The starting design was an antibody Fv modelled against a largely helical surface of the cytochrome c biogenesis protein CcdA from the Parcubacteria group, with its heavy chain (HC) making most of the contacts and its light chain (LC) the rest. Every structure and outcome described here reflects a computational model's view of the interface, and none was measured in a laboratory.

Target sequence: MVSLYITCKNLEEGEKIGEAVMNIRAAGCINMFPTQSVWRNDETDSLEKHEEVVLIVKTLESKVQEIEDLVRKVGSYKAPCIASLTVSRINREYKEWLGRVVV

Starting design: VH: EVQLVQSGAEVKKPGASVKVSCKASGYDFEVFNIHWVRQAPGQGLEWIGYIPLLNDKPTYRRKFQGRVTMTADTSTSTVYMELSSLRSEDTAVYYCARYRSLFKKEKEDYWGQGTLVTVSS VL: DVQVTQSPSSLSASVGDRVTITCRSSQSVKEYRGKIPFSWYLHKPGKAPQLLIYEASSRASGVPDRFSGSGSGTDFTLTISSLQPEDFATYYCQQEELGIYTFGQGTKVEIK

In silico complex, binder last:
């Protein structure tokens, strides 16, 4: 099992990405939540604060590349954050469920 | 407004192929799947399969595997279902459908008007 | 493949009658957080199928409250509490399992 950490522009974009991922049956569950991000603008060398949305996509390693390609196609960012987080341990019933619903 | 508009009725001979179109409008075409369902005269509804527009990897009911091909043209927002090696029992009304969105909490499906395919000698 | 057996195959009823239609699945319908991938459709000749019930018990948009769905596991029921003239049609249940959708055989509701 892996969890993909994905940031996107807003809730509407997060819902669009989430719908697309689930419609191809590439994930079992997606958590979405708003966040605030602080980043350094490399052109102005100033700190900027932006509101974003985080997606946590519960899936299998075999689906990571397909979801990554989907996020690039559907999302608005030119260089989106798509981070694969390895899950070292998960409860058996969730792992079994995930293996059944991810195709 | 979401609309699915299908191509007109077709008459085919046994052994031929038919290709039915379904033009979608009023939503983000690439995000949703298109399903195909048919009803033969005097029979119930039968699900054929669906095509996800994003990965272009259709899923078909086993009965139709090897005879059905679903494709899409994103430039025209159109999905196609081709059924080959036609038999008389393939005579039916064929529907395309986009099922409700879970994330938008939709409470309805969207269906095309149906396309009658008649297979006769 | 999942098989869904619908009963009765047909019934005759009068306006005002209570109608009950059942479906039984060959495999338990999986539930996740109260969401059951089981639906009911109404179909009239010459019209596209119309969604009545989704997630086993939720009424679709514009569906009157005389329609109700219930069930879990393998057994599901559609109830029409007081049949109206527009309700004479064929009804189908539908189950989804791992991306495969299966309709029941249908129940034709006819005027008595």
């Amino acid at each position: 099992m892996v969890s993909l950490y994905i940031t996107c522009k807003n809730l509407e974009e997060g819902e669009k990405i989430g719908e697309a991922v689930m419609n191809i049956r590439a994930a079992g569950c997606i958590n979405m939540f708003p966040t605030q991000s602080v980043w350094r603008n490399d052109e102005t060398d100033s700190l900027e604060k932006h509101e974003e949305v985080v997606l946590i996509v519960k899936t299998l390693e075999s689906k990571v590349q397909e979801i990554e390609d989907l996020v690039r196609k559907v999302g608005s960012y030119k260089a989106p954050c798509i981070a694969s987080l390895t899950v070292s341990r998960i409860n058996r019933e969730y792992k079994e469920w995930l293996g059944r619903v991810v195709v | 407004e979401v609309q699915l508009v299908q191509s007109g009725a077709e008459v085919k001979k046994p052994g031929a192929s038919v290709k039915v179109s379904c033009k979608a409008s009023g939503y983000d075409f690439e995000v949703f799947n298109i399903h195909w369902v048919r009803q033969a005269p005097g029979q119930g509804l039968e699900w054929i399969g669906y095509i996800p527009l994003l990965n272009d990897k259709p899923t078909y009911r086993r009965k139709f595997q090897g005879r059905v091909t679903m494709t899409a043209d994103t430039s025209t927002s159109t999905v196609y279902m081709e059924l080959s090696s036609l038999r008389s029992e393939d005579t039916a009304v064929y529907y395309c459908a986009r099922y409700r969105s879970l994330f938008k909490k939709e409470k309805e499906d969207y269906w095309g008007q149906g396309t009658l395919v008649t297979v006769s000698s | 493949d999942v098989q869904v057996t619908q009963s009765p195959s047909s019934l005759s009823a009068s306006v005002g009658d209570r109608v009950t239609i059942t479906c039984r699945s060959s495999q338990s319908v999986k539930e996740y957080r109260g969401k059951i991938p089981f639906s009911w459709y109404l179909h009239k000749p010459g019209k596209a199928p119309q969604l009545l019930i989704y997630e086993a018990s939720s009424r679709a948009s514009g569906v009157p409250d005389r329609f109700s769905g219930s069930g879990s596991g393998t057994d599901f029921t559609l109830t029409i509490s007081s049949l109206q003239p527009e309700d004479f049609a064929t009804y189908y249940c539908q189950q989804e399992e791992l991306g495969i959708y299966t309709f029941g055989q249908g129940t034709k509701v006819e005027i008595k």

Residues are numbered sequentially along each chain, not by an antibody scheme, and those without an HC or LC prefix belong to the target. In CDR-H1, HC Asp28 formed a salt bridge with Lys16, HC Val31 and HC Phe32 lay against Glu19, and HC Val31 and HC Asn33 hydrogen-bonded to Asn23. In CDR-H2, HC Leu54 sat among Ala20, Leu70, Lys73 and Val74, while HC Asn55 reached Ile24 and Glu66. CDR-H3 met Glu19 through HC Ser101 and HC Phe103. LC Glu96 paired with Arg25, LC Tyr32 rested on Trp97, and LC Leu98 touched Val101.

The first mutant carried tyrosine in place of HC Leu54 and asparagine in place of HC Phe103, and its predicted affinity fell sharply. The leucine had occupied a mostly nonpolar patch, while the phenylalanine had covered Glu15, Gly18 and Glu19. The mutant could not be placed reliably on the target, so its new contacts were unknown. Crowding by the tyrosine and loss of the phenylalanine's broad surface were both plausible causes, but neither could be singled out. The starting design remained the parent, the best design so far and the one on which further mutations were made.

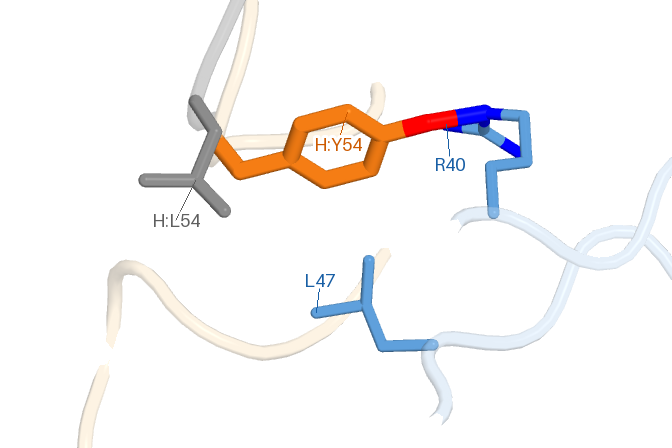
Tyrosine in place of HC Leu54, with the old binder laid onto the new pose, the old side chain in gray, the new one in orange, and target Arg40 and Leu47 in blue. In every panel, a dashed line is a polar contact in that particular model; the text goes by what most predictions agree on, which may be fewer bonds.

Applied to the parent, isoleucine in place of HC Asn55 was predicted to be neutral for binding. The asparagine had leaned on Ile24 and hydrogen-bonded to Glu66. Isoleucine kept the former contact but had no side-chain group to supply the latter, and HC Lys57 now lay near the similarly charged Lys63. A better nonpolar match with Ile24 may have balanced these costs. The asparagine was retained.

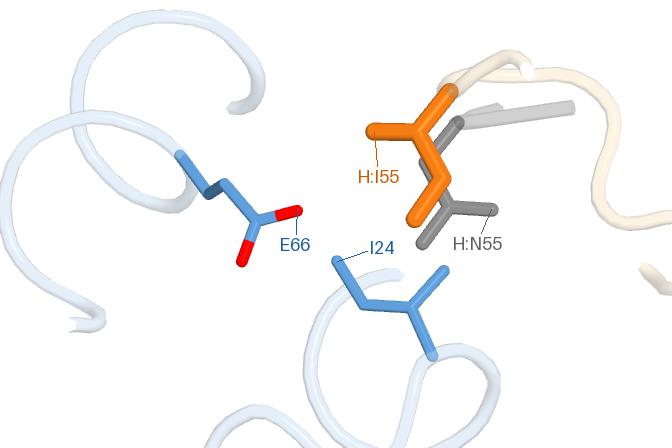
Isoleucine in place of HC Asn55, beside target Ile24 and Glu66.

According to the model, phenylalanine in place of HC Tyr50 likely diminished binding. The tyrosine had only grazed Asn23 and Arg25, yet without its hydroxyl the binder had no dependable placement. Such light contacts did not explain the loss, although the hydroxyl may have suited these polar neighbors or helped organize the binder's own loops. The mutation was set aside.

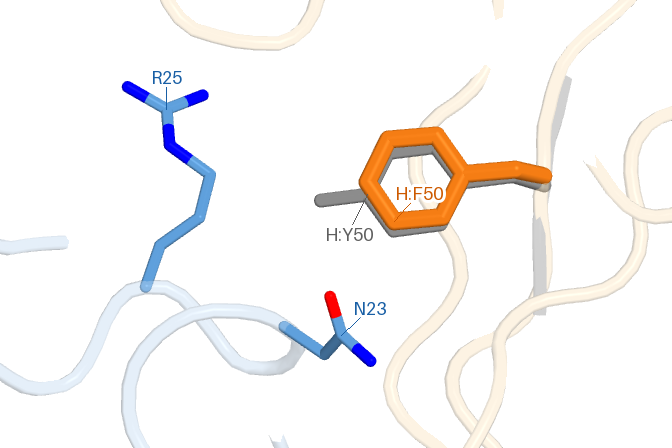
Phenylalanine in place of HC Tyr50, with target Asn23 and Arg25.

Introduced into the binder, serine in place of HC Phe32 gave a computed affinity that was severely compromised. The ring had rested against Glu19, whereas the serine mutant's position on the target was uncertain. Glutamate has a short hydrocarbon stem against which a ring can pack, and serine was probably too small to cover it or to support the surrounding loop. The parent kept its phenylalanine.

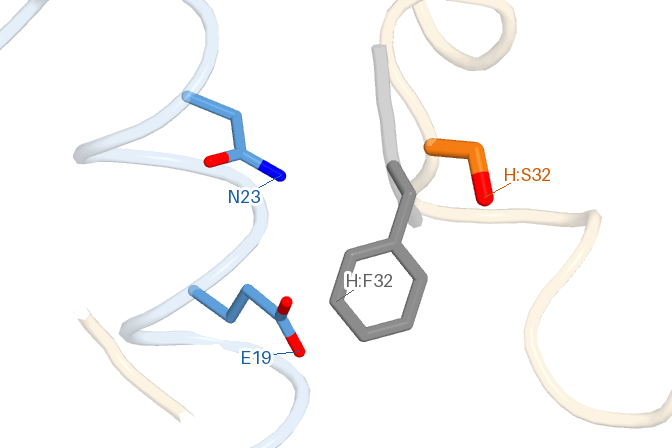
Serine in place of HC Phe32, with target Glu19 and Asn23.

With valine engineered in place of HC Leu54, the target was expected to find the binder a tighter partner. Valine kept the leucine's contacts with Ala20 and Leu70, exchanged Val74 for Ile24, and made a backbone hydrogen bond to Lys73. Elsewhere, HC Pro52 settled against Ile24 and HC Phe103 against Met22, although the salt bridge from HC Asp28 to Lys16 was lost. The shorter side chain may have let the loop sit closer to the helices while remaining nonpolar. This mutant became the parent.

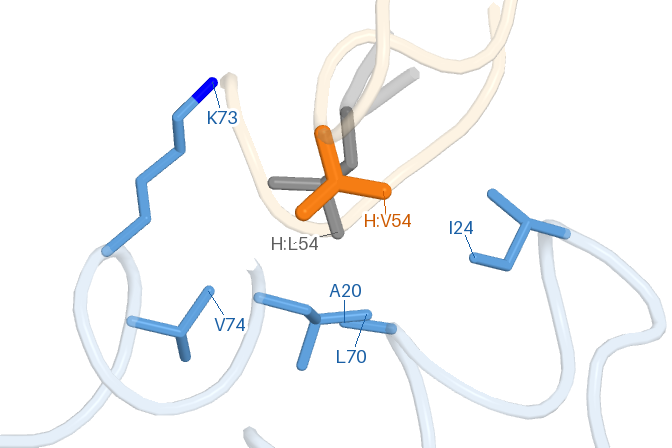
Valine in place of HC Leu54, among target Ala20, Ile24, Leu70, Lys73 and Val74.

Predicted affinity for the mutant with leucine in place of HC Glu30 went up. The glutamate had lain against Lys73, which the leucine only brushed. Giving up an acid beside a lysine might seem costly, but the two had not formed a salt bridge. Meanwhile, HC Asp28 regained its bridge to Lys16, and the backbone of HC Leu102 hydrogen-bonded to Glu19, suggesting an indirect benefit through the seating of the loops. The leucine was carried forward.

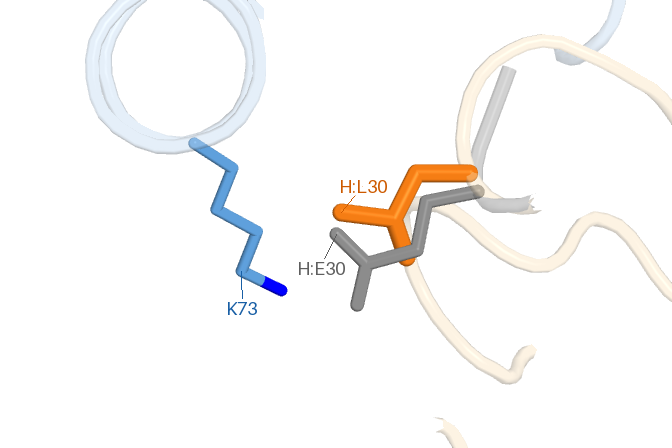
Leucine in place of HC Glu30, next to target Lys73.

Applied to this parent, phenylalanine in place of HC Val54 disfavored binding in the model. The valine had touched Leu70 and bonded through its backbone to Lys73. The ring spread across Asp69, Leu70 and Lys73, and HC Val31 gained a contact with Ala20, but the hydrogen bond disappeared. Extra bulk probably held the loop away from the helix, a reading consistent with valine's advantage over leucine and with the earlier tyrosine-containing mutant. Valine stayed.

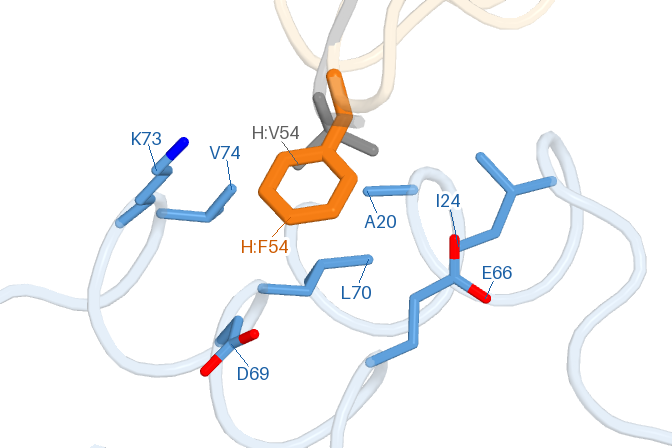
Phenylalanine in place of HC Val54, with target residues including Asp69, Leu70 and Lys73.

From what the model said, glutamate in place of HC Lys104 together with alanine in place of LC Ile36 likely enhanced binding. The lysine had made only glancing contact with Glu19, and the glutamate had no stable partner on the target. Neither did the LC residue, before or after. The contacts therefore offered no explanation, and the gain could not be assigned to either mutation alone. Both passed into the parent.

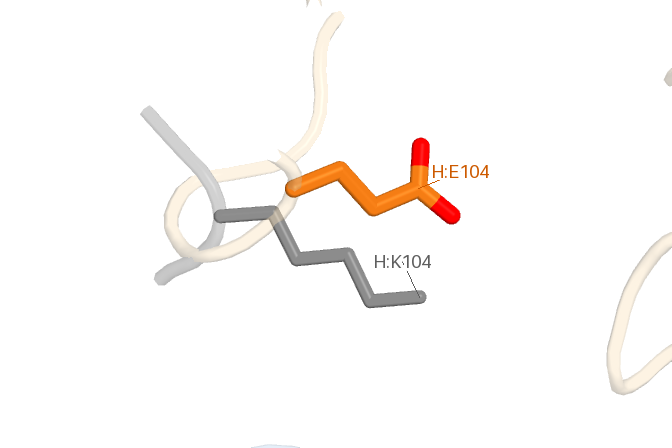
Glutamate in place of HC Lys104, with no target residue close enough to be drawn.

Introduced into the binder, proline in place of HC Leu53 gave an improved predicted affinity. Neither residue made lasting contact with the target. Because proline restricts backbone rotation, it may have steadied CDR-H2 in a shape that presented the neighboring HC Val54 well, although no change in contacts confirmed this. The proline was kept.

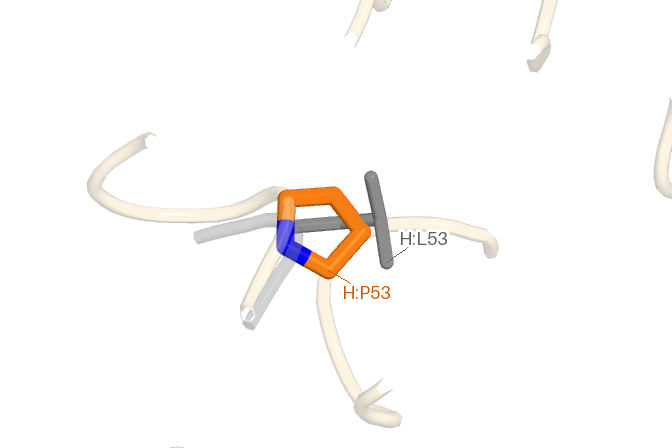
Proline in place of HC Leu53, with no target residue within drawing range.

With glutamate engineered in place of LC Leu98, the target was expected to find the binder an essentially unchanged partner. In the parent, the leucine only skimmed Arg25, Arg100 and Val101. The glutamate skimmed Arg25 alone and formed no salt bridge, so apparently little was lost or gained at this margin of the interface. The mutation was not adopted.

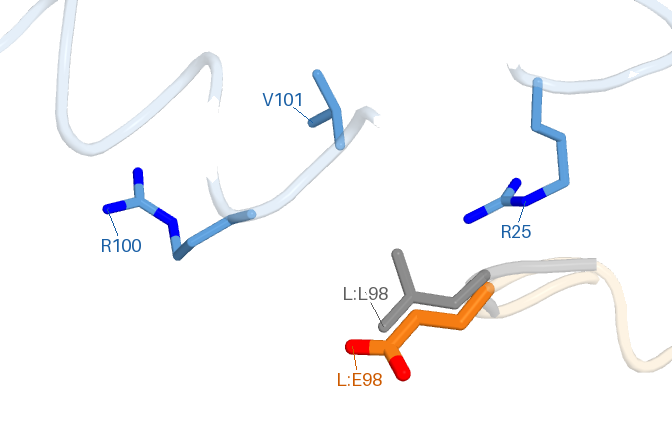
Glutamate in place of LC Leu98, with target Arg25, Arg100 and Val101.

Predicted affinity for the mutant combining histidine in place of HC Phe32 with glutamate in place of LC Leu98 stayed about the same. Histidine lightly touched Glu19 and Asn23, where phenylalanine had pressed against Glu19, and the glutamate again just reached Arg25. Since the LC mutation had been neutral alone, histidine also appeared to be tolerated. Its flat ring may have preserved something that serine could not. The parent was unchanged.

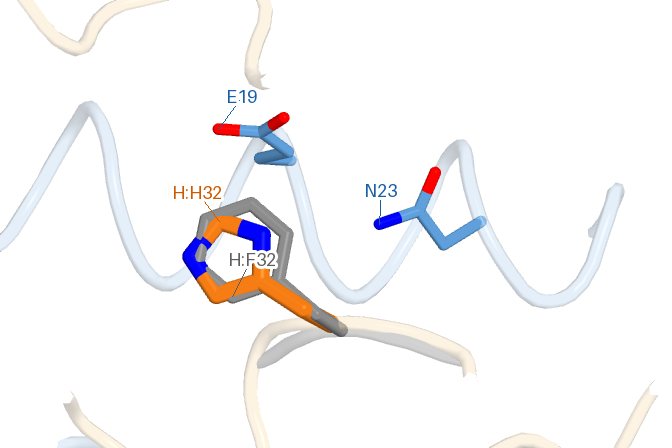
Histidine in place of HC Phe32, near target Glu19 and Asn23.

Applied to the parent, tyrosine in place of HC Phe32 was computed to be binding-neutral. Tyrosine lay against Glu19 as phenylalanine had, although HC Val31 lost its contact with that residue. Taken with the histidine and serine results, this suggested that a ring mattered here more than its exact polarity. Phenylalanine was retained.

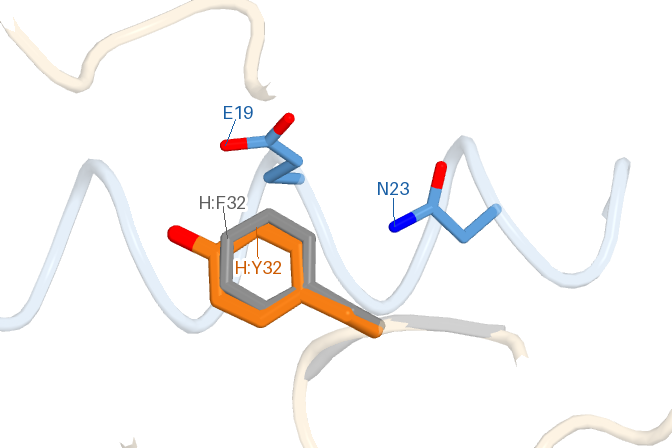
Tyrosine in place of HC Phe32, alongside target Glu19 and Asn23.

By the model's account, leucine in place of LC Phe38 with aspartate in place of LC Glu97 likely had no effect on binding. Neither position engaged the target consistently in parent or mutant. The mutations also preserved nonpolar character and negative charge, respectively, which may have left the loops undisturbed. Neither was carried forward.

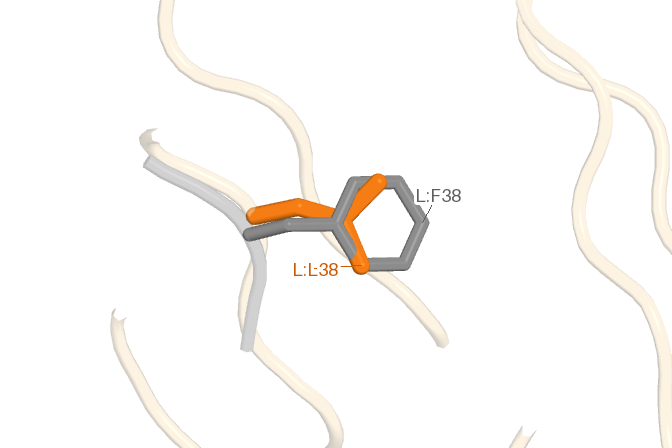
Leucine in place of LC Phe38, with no target residue near enough to show.

Introduced together, valine in place of HC Leu102 and methionine in place of HC Phe103 gave a modelled affinity that was conserved. Valine maintained the hydrogen bond to Glu19, which needed only the backbone. Methionine covered Glu15 and Glu19 as the ring had, lost Met32, and added its own backbone bond to Glu19. A long, flexible nonpolar side chain thus seemed an adequate substitute, at least in this pairing. The parent stood.

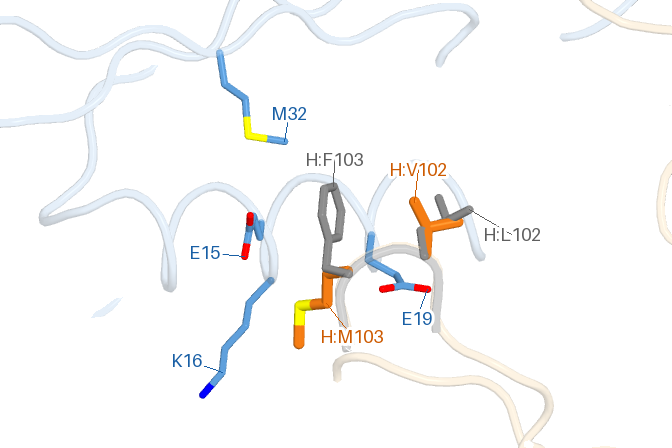
Methionine in place of HC Phe103 and valine in place of HC Leu102, with target Glu15, Lys16, Glu19 and Met32.

With lysine engineered in place of HC Glu106, the binder was predicted to hold the target about as tightly as before. Neither side chain had a persistent target contact, so the reversed charge probably lay too far from the interface to matter. The glutamate remained.

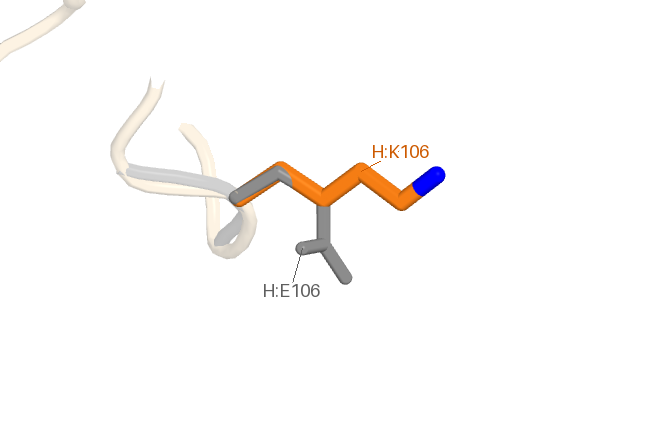
Lysine in place of HC Glu106, with no target residue close enough to appear.

The best design overall was therefore the proline mutant, which differed from the start by HC Leu30, HC Pro53, HC Val54, HC Glu104 and LC Ala36. Its predicted binding was far better than that of the starting design, and its interface was modelled with confidence.

Final design: VH: EVQLVQSGAEVKKPGASVKVSCKASGYDFLVFNIHWVRQAPGQGLEWIGYIPPVNDKPTYRRKFQGRVTMTADTSTSTVYMELSSLRSEDTAVYYCARYRSLFEKEKEDYWGQGTLVTVSS VL: DVQVTQSPSSLSASVGDRVTITCRSSQSVKEYRGKAPFSWYLHKPGKAPQLLIYEASSRASGVPDRFSGSGSGTDFTLTISSLQPEDFATYYCQQEELGIYTFGQGTKVEIK

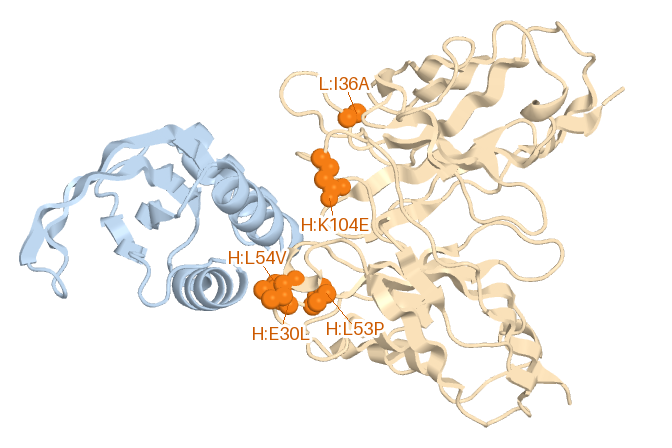
The whole final complex, with the target in pale blue, the binder in pale orange, and side chains that differ from the start as orange spheres.

For this target, the predictions favored a binder that gathered CDR-H1 and CDR-H3 around Glu19 and Asn23. Hydrogen bonds came from HC Asn33, HC Ser101 and the backbones of HC Val31 and HC Leu102. Packing was served by a ring at HC position 32 and a large nonpolar side chain at HC position 103. Around this center, HC Asp28 and LC Glu96 offered acids to Lys16 and Arg25, and HC Asn55 made an apparently replaceable bond to Glu66.

Near Leu70 and Lys73, the model preferred compact valine at HC position 54, proline just before it, and leucine over glutamate at HC position 30. HC Glu104 and LC Ala36 were favored as a pair, for reasons the contacts did not reveal. The predictions argued against bulky aromatic residues at HC position 54, a side chain as small as serine at HC position 32, and removal of the hydroxyl from HC Tyr50.